# Mutating a helical minibinder against a Paenibacillus carrier domain

The most distinctive residue of this site is a serine at the start of a helix, set between an aspartate and a leucine. It belongs to the target, a carrier domain-containing protein from Paenibacillus, and the sequence used here may be just one domain of that protein.

Target sequence: MNRDAIEHEIAGIIQNMLKLPFVDADTDLIGETGVLDSLTVMRLLAEIERRYDFTLDEDDLTLDSISSIKRLAEWVIHSKQAGQ

Starting design, a minibinder of 94 residues: SEEEERQEEEEATLERMIRVLEVLLEQARDERRRGRRPLSRESRIETLEFAAEAFEDALELLARLSPDDPAREDYRRRLRRAAKDIIALEEELQ

All structures and effects on binding came from computation, and none was measured.

That serine, target S38, lay beside a hydrophobic surface formed by target I30, L39, M42, L45, L61, L63 and I66. The binder's first helix ran across this surface, laying M17, V20, V23 and L24 against it, while binder Q27 hydrogen-bonded to the backbone of target L61. Binder R16 and R19 formed salt bridges with target E49 and E58, respectively. From the second helix, binder F50 reached the hydrophobic surface, and binder E53 and D57 met the serine.

Each mutant was made from the best design so far, called the baseline, and compared with it. Mutated positions always refer to the binder.

## E to Q at position 53

Changing E to Q at position 53 was predicted to be tolerated, with no gain, so the starting design remained the baseline. The glutamate, on the second helix, had hydrogen-bonded to the backbone of target S38 while lying close to the negative charge of target D37. Glutamine still rested against both residues and removed the like-charge pairing, but the hydrogen bond disappeared, as did the packing of binder R19 against target E58. The relief and the losses may have cancelled.

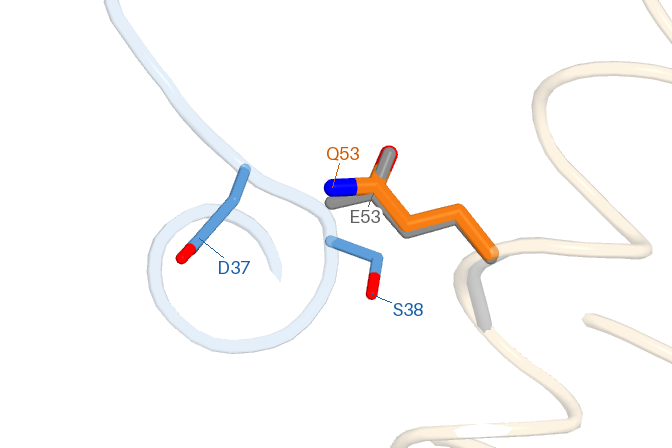
E to Q at position 53 beside target D37 and S38, with the old side chain in gray, the new one in orange and target residues in blue. Here and below, any dashes link polar atoms that lie close in one sampled model; the text follows the consensus of the predictions, so the two can differ.

## A to G at position 54

The mutant with A to G at position 54 was predicted to bind about as well as the baseline and was not kept. Alanine only grazed target S38, and glycine did the same. Glycine generally costs a helix some stability, but the missing methyl group appeared to matter little to this interface.

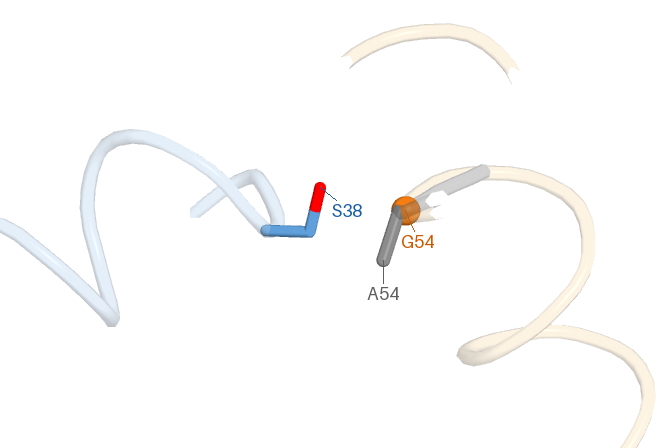
A to G at position 54, with target S38.

## E to H at position 53

Predicted binding was essentially unchanged by E to H at position 53, and the baseline stood. Histidine made only glancing contact with target S38, giving up the glutamate's backbone hydrogen bond and its packing against target D37. Together with the glutamine mutant, this suggested that E53 contributed little on balance, perhaps because its contacts came with an unfavorable neighboring charge.

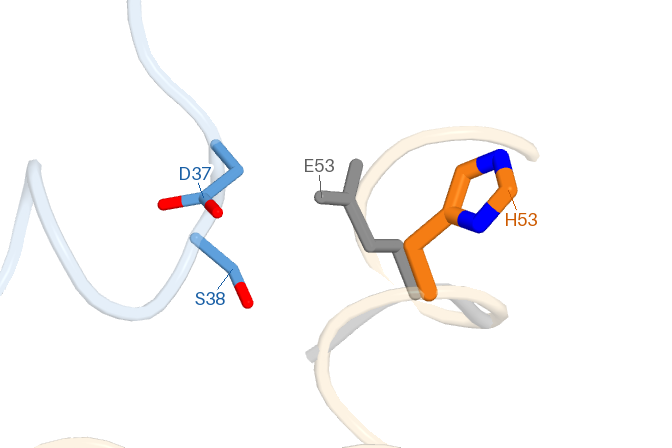
E to H at position 53, with target D37 and S38.

## E to R at position 26 and F to Y at position 50

Combining E to R at position 26 with F to Y at position 50 gave a mutant that was predicted to bind worse, and it was dropped. Binder E26, on the first helix, had no consistent contact with the target, whereas F50 sat among target I30, S38, M42, L63 and I66. The mutant could not be placed reliably on the target, so its contacts were unknown. Adding a hydroxyl to those largely nonpolar surroundings was a plausible cost, although this pair alone could not separate the two mutations.

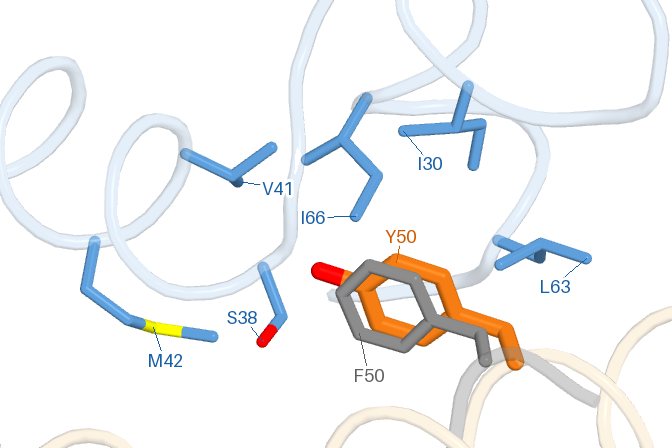
F to Y at position 50, with target I30, S38, V41, M42, L63 and I66.

## R to F at position 16

Mutating R to F at position 16 was predicted to be severely damaging, so arginine stayed. This first-helix residue had been doing two jobs, lying against target M42 and L45 while pairing its charge with target E49. Phenylalanine offers hydrophobic surface, but it is rigid and cannot form a salt bridge. Either difference could have mattered, and no trustworthy model of the complex emerged to distinguish them.

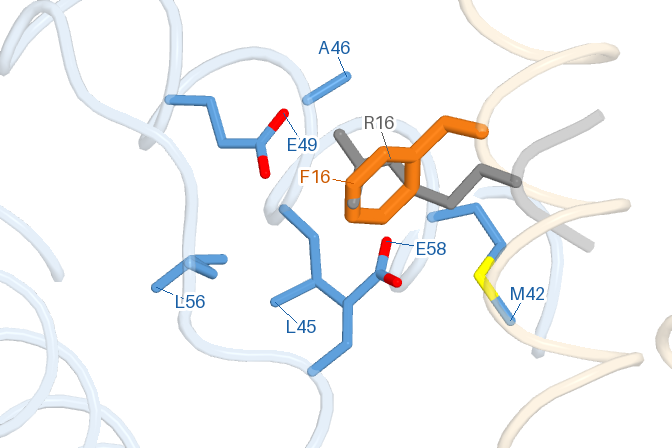
R to F at position 16, with target M42, L45, A46, E49, L56 and E58.

## R to A at position 19 and L to V at position 61

The mutant carrying R to A at position 19 and L to V at position 61 was predicted to bind far worse and was discarded. Binder R19 had leaned on target E58 and formed a salt bridge with it, while binder L61, on the second helix, just brushed target L39. The mutant's binding geometry was uncertain. Alanine could not have kept the salt bridge, and the β-branched valine might have disturbed the binder's own helix, but the loss could not be assigned to either alone.

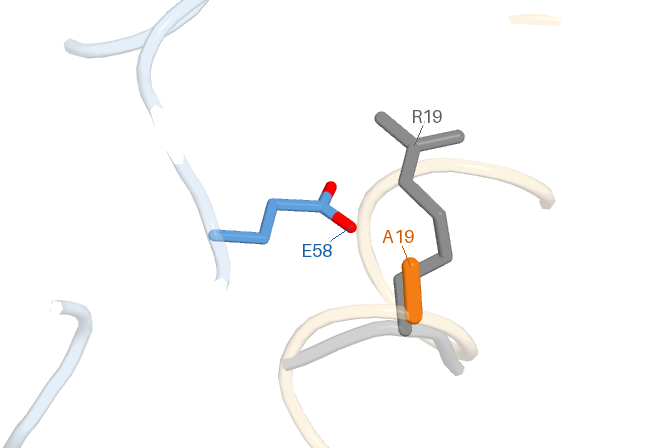
R to A at position 19, with target E58.

## E to R at position 26 and D to T at position 57

Together, E to R at position 26 and D to T at position 57 were predicted to be advantageous, and both entered the baseline. Arginine at 26, like the glutamate before it, found no lasting partner on the target. At 57, the aspartate's hydrogen bond to target S38 gave way to light contact between threonine and target S38 and L39. Nearby, binder E53 gained a hydrogen bond to target S38 and stopped packing against target D37, and binder F50 lost its contact with target I66.

These shifts did not clearly account for the gain. Both mutations made the binder less negative, which may have suited a site bordered by acidic residues, but neither was tested alone.

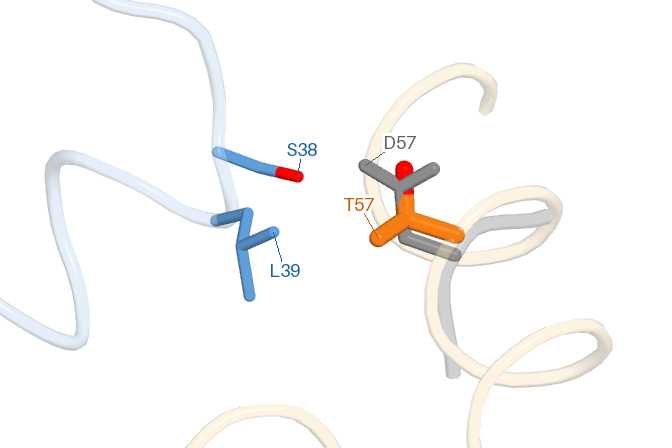
D to T at position 57, with target S38 and L39.

## R to Q at position 16

On the new baseline, R to Q at position 16 was predicted to make binding much worse, and it was rejected. Binder R16 now formed salt bridges with both target E49 and E58, besides covering target M42 and L45. Glutamine is polar and comfortable in a helix, but it is shorter and uncharged, and the mutant had no dependable placement. Hydrogen-bonding ability alone was apparently no substitute for what arginine supplied.

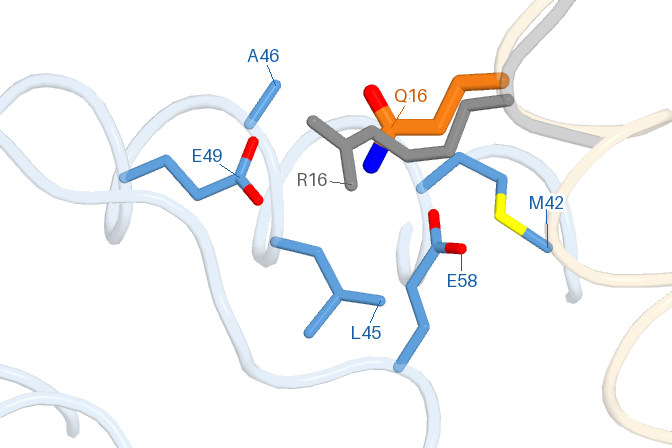
R to Q at position 16, with target M42, L45, A46, E49 and E58.

## R to A at position 34

The mutation of R to A at position 34 was predicted to be neutral and was not carried forward. This residue sat in a binder loop, where neither side chain engaged the target consistently. Elsewhere, binder R36 picked up a salt bridge with target D60 and binder F50 lost its packing against target I30, with no evident net effect.

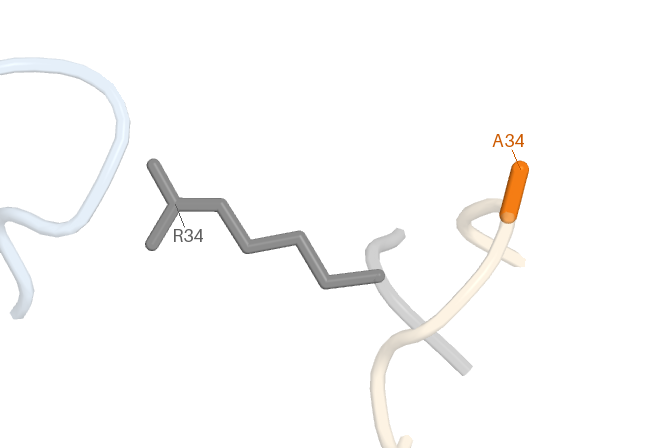
R to A at position 34, with the old binder laid onto the new pose and no target residue close enough to be drawn.

## R to S at position 16

With R to S at position 16, the design was predicted to bind far worse, leaving the baseline unchanged. No reliable complex was obtained, but serine is too short to cover target M42 and L45 as arginine had, and it has no charge to offer target E49 or E58. An aromatic, an amide and a small hydroxyl side chain had now all fared badly here, which pointed to a need for arginine's particular combination of reach and charge.

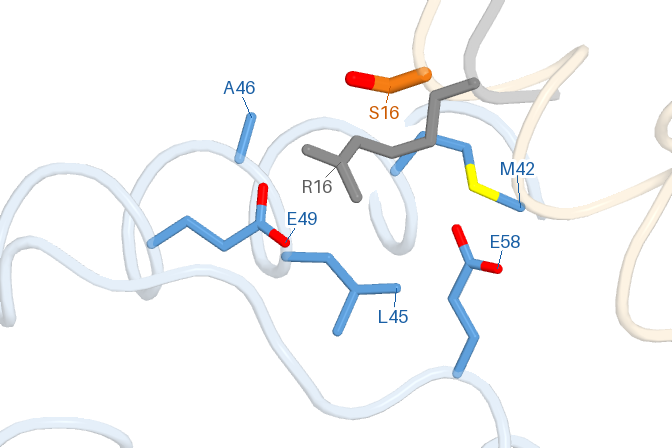
R to S at position 16, with target M42, L45, A46, E49 and E58.

## F to M at position 50

Changing F to M at position 50 was predicted to be highly damaging, and phenylalanine was retained. In the baseline, its ring nestled against target I30, S38, M42 and L63, whereas the methionine mutant could not be positioned with confidence. Since methionine is also nonpolar, hydrophobicity alone seemed insufficient. A broad, rigid ring probably filled this part of the site in a way that a slender, flexible chain could not.

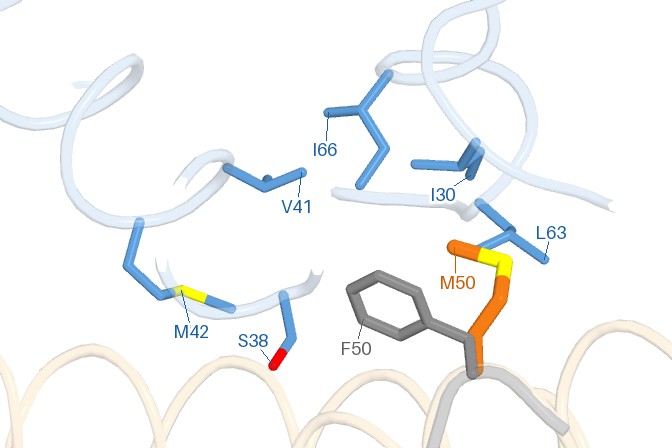
F to M at position 50, with the mutant laid onto the earlier design's pose beside target I30, S38, V41, M42, L63 and I66.

## T to L at position 13

The mutant with T to L at position 13 was predicted to bind better and became the baseline. Threonine, on the first helix, had only skimmed target L39 and M42. Leucine packed against both and extended to target R43, although binder F50 lost its contact with target M42. The likely explanation was that a larger nonpolar side chain covered hydrophobic surface that threonine had left underused. Leucine's stronger preference for helices may also have helped.

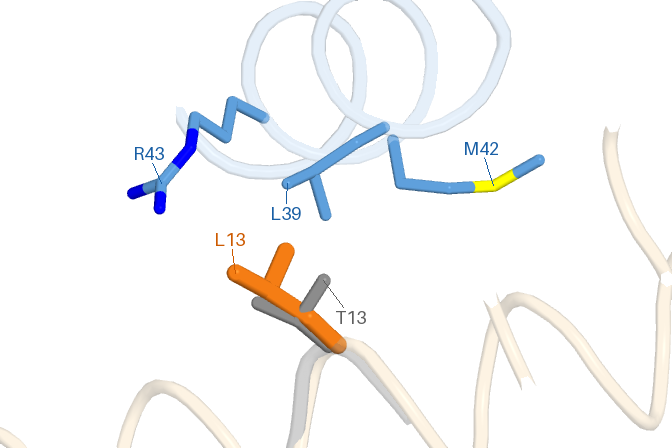
T to L at position 13, with target L39, M42 and R43.

## E to R at position 22

Reversing a charge with E to R at position 22 was predicted to be advantageous, and the mutation was carried forward. Neither side chain at this first-helix position held a steady contact with the target, so the contacts offered no explanation. Longer-range electrostatics might have been responsible, since the target presented acidic E58, D59 and D60 along this edge of the site. Altered charge pairing within the glutamate-rich binder was another possibility.

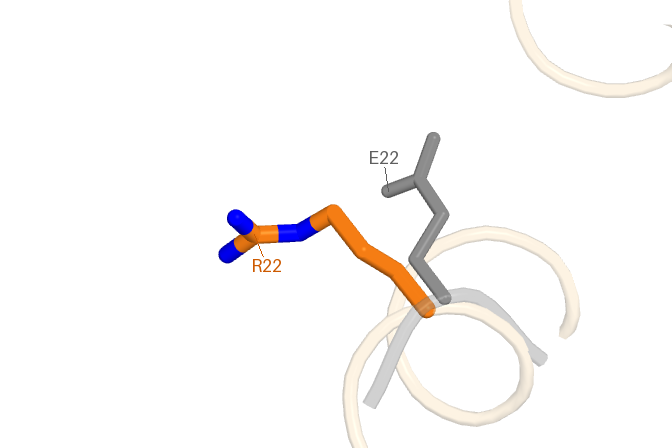
E to R at position 22, with no target residue close enough to be drawn.

## V to T at position 23

Mutating V to T at position 23 was predicted to be tolerated but brought no benefit, so valine stayed. In this baseline, valine made only marginal contact with target E58 and L61, and the similarly shaped threonine did likewise. Exchanging a methyl group for a hydroxyl presumably cost little at so lightly engaged a position.

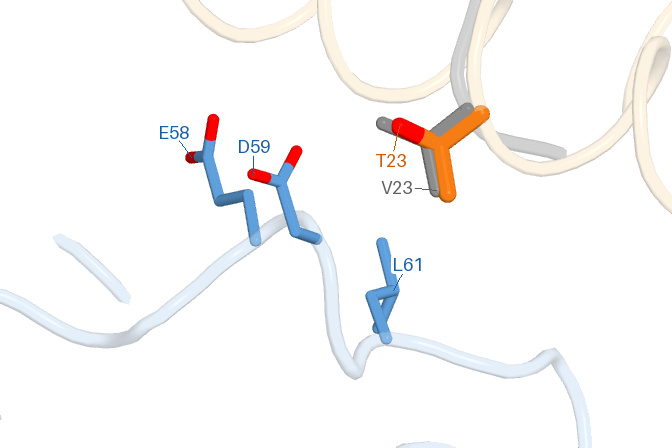
V to T at position 23, with target E58, D59 and L61.

## R to K at position 16 and V to I at position 23

The pairing of R to K at position 16 with V to I at position 23 was predicted to bind far worse, and neither mutation was kept. Lysine preserved the salt bridge to target E49 and the contact with target M42, but it lost the bridge to target E58 and lay against target A46 instead of L45. Isoleucine packed more fully against target E58 and L61 than valine had, and binder F50 regained target M42.

The added packing evidently did not compensate. Given the other mutants at 16, I suspected that lysine's single amino group could not span the two glutamates as arginine's broad guanidinium had. Isoleucine was never tested alone, however, and may have shared the blame.

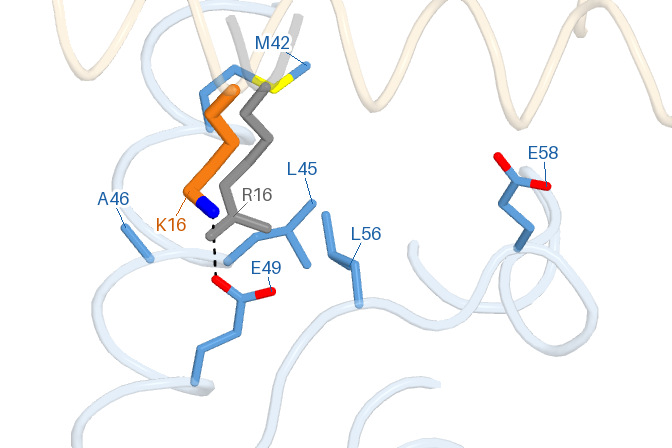
R to K at position 16, with target M42, L45, A46, E49, L56 and E58.

## F to Y at position 50

By itself, F to Y at position 50 was predicted to be damaging, and the baseline held. Tyrosine kept the ring's contacts with target I30, S38 and L63 and added target I66, while binder T57 gained a hydrogen bond to target S38. The contacts therefore did not explain the decline. One reasonable inference was that the hydroxyl paid a penalty for leaving water and entering mostly nonpolar surroundings, which would also fit the earlier double mutant containing this tyrosine.

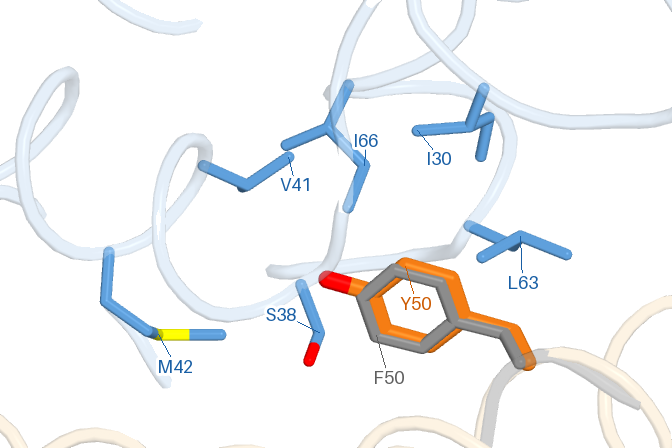
F to Y at position 50, with target I30, S38, V41, M42, L63 and I66.

## R to A at position 34 and E to A at position 92

No appreciable change in binding was predicted for R to A at position 34 together with E to A at position 92, and the pair was not adopted. Position 34 lay in a loop and position 92 on the third helix, and neither had a persistent contact with the target before or after. Removing one positive and one negative side chain also left the binder's net charge the same.

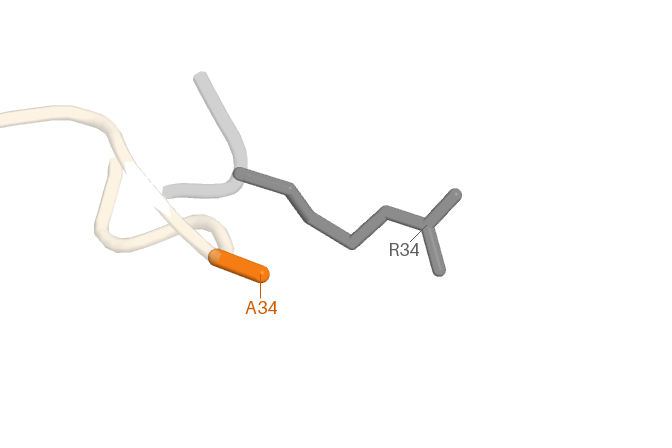
R to A at position 34, with no target residue near enough to be drawn.

## The resulting design

The best design carried T to L at position 13, E to R at position 22, E to R at position 26 and D to T at position 57. It was predicted to bind far better than the starting design, and its interface was modelled with confidence.

Final sequence: SEEEERQEEEEALLERMIRVLRVLLRQARDERRRGRRPLSRESRIETLEFAAEAFETALELLARLSPDDPAREDYRRRLRRAAKDIIALEEELQ

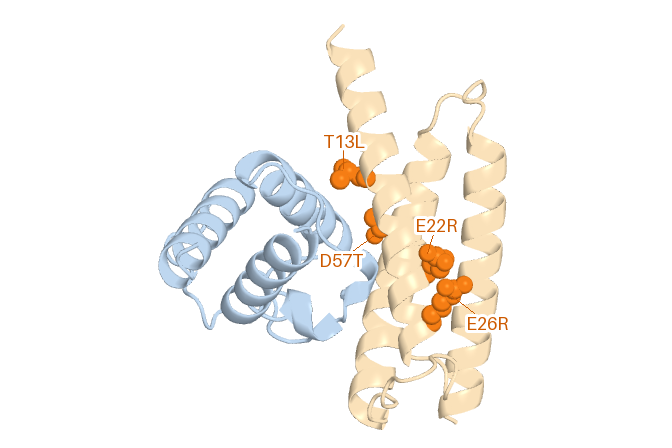
The whole final complex, with the target in pale blue, the binder in pale orange and the side chains that differ from the start as orange spheres.

## What this target wants from a binder

The predictions favored arginine at binder position 16, where it could lie across target M42 and L45 and bridge target E49 and E58. They also favored phenylalanine at binder position 50, against target I30, S38 and L63. Every mutant that replaced either residue was predicted to bind worse, including those with seemingly conservative substitutions.

Around these anchors, the predictions favored leucine over threonine at binder position 13, covering target L39, M42 and R43. Binder M17, V20 and L24 continued the nonpolar face, and binder Q27 hydrogen-bonded to the backbone of target L61, though none of these was mutated. The salt bridge from binder R19 to target E58 looked worth preserving, on the limited evidence of a double mutant. Binder positions 23, 34, 53, 54 and 92 each accepted at least one substitution with little predicted effect.

The predictions also leaned toward a less acidic binder near the site, most clearly with arginine at position 22 and, as a pair, arginine at 26 and threonine at 57. They argued against shortening or neutralizing the side chain at 16, and against making the one at 50 flexible or more polar, even when the modelled complex appeared to gain contacts.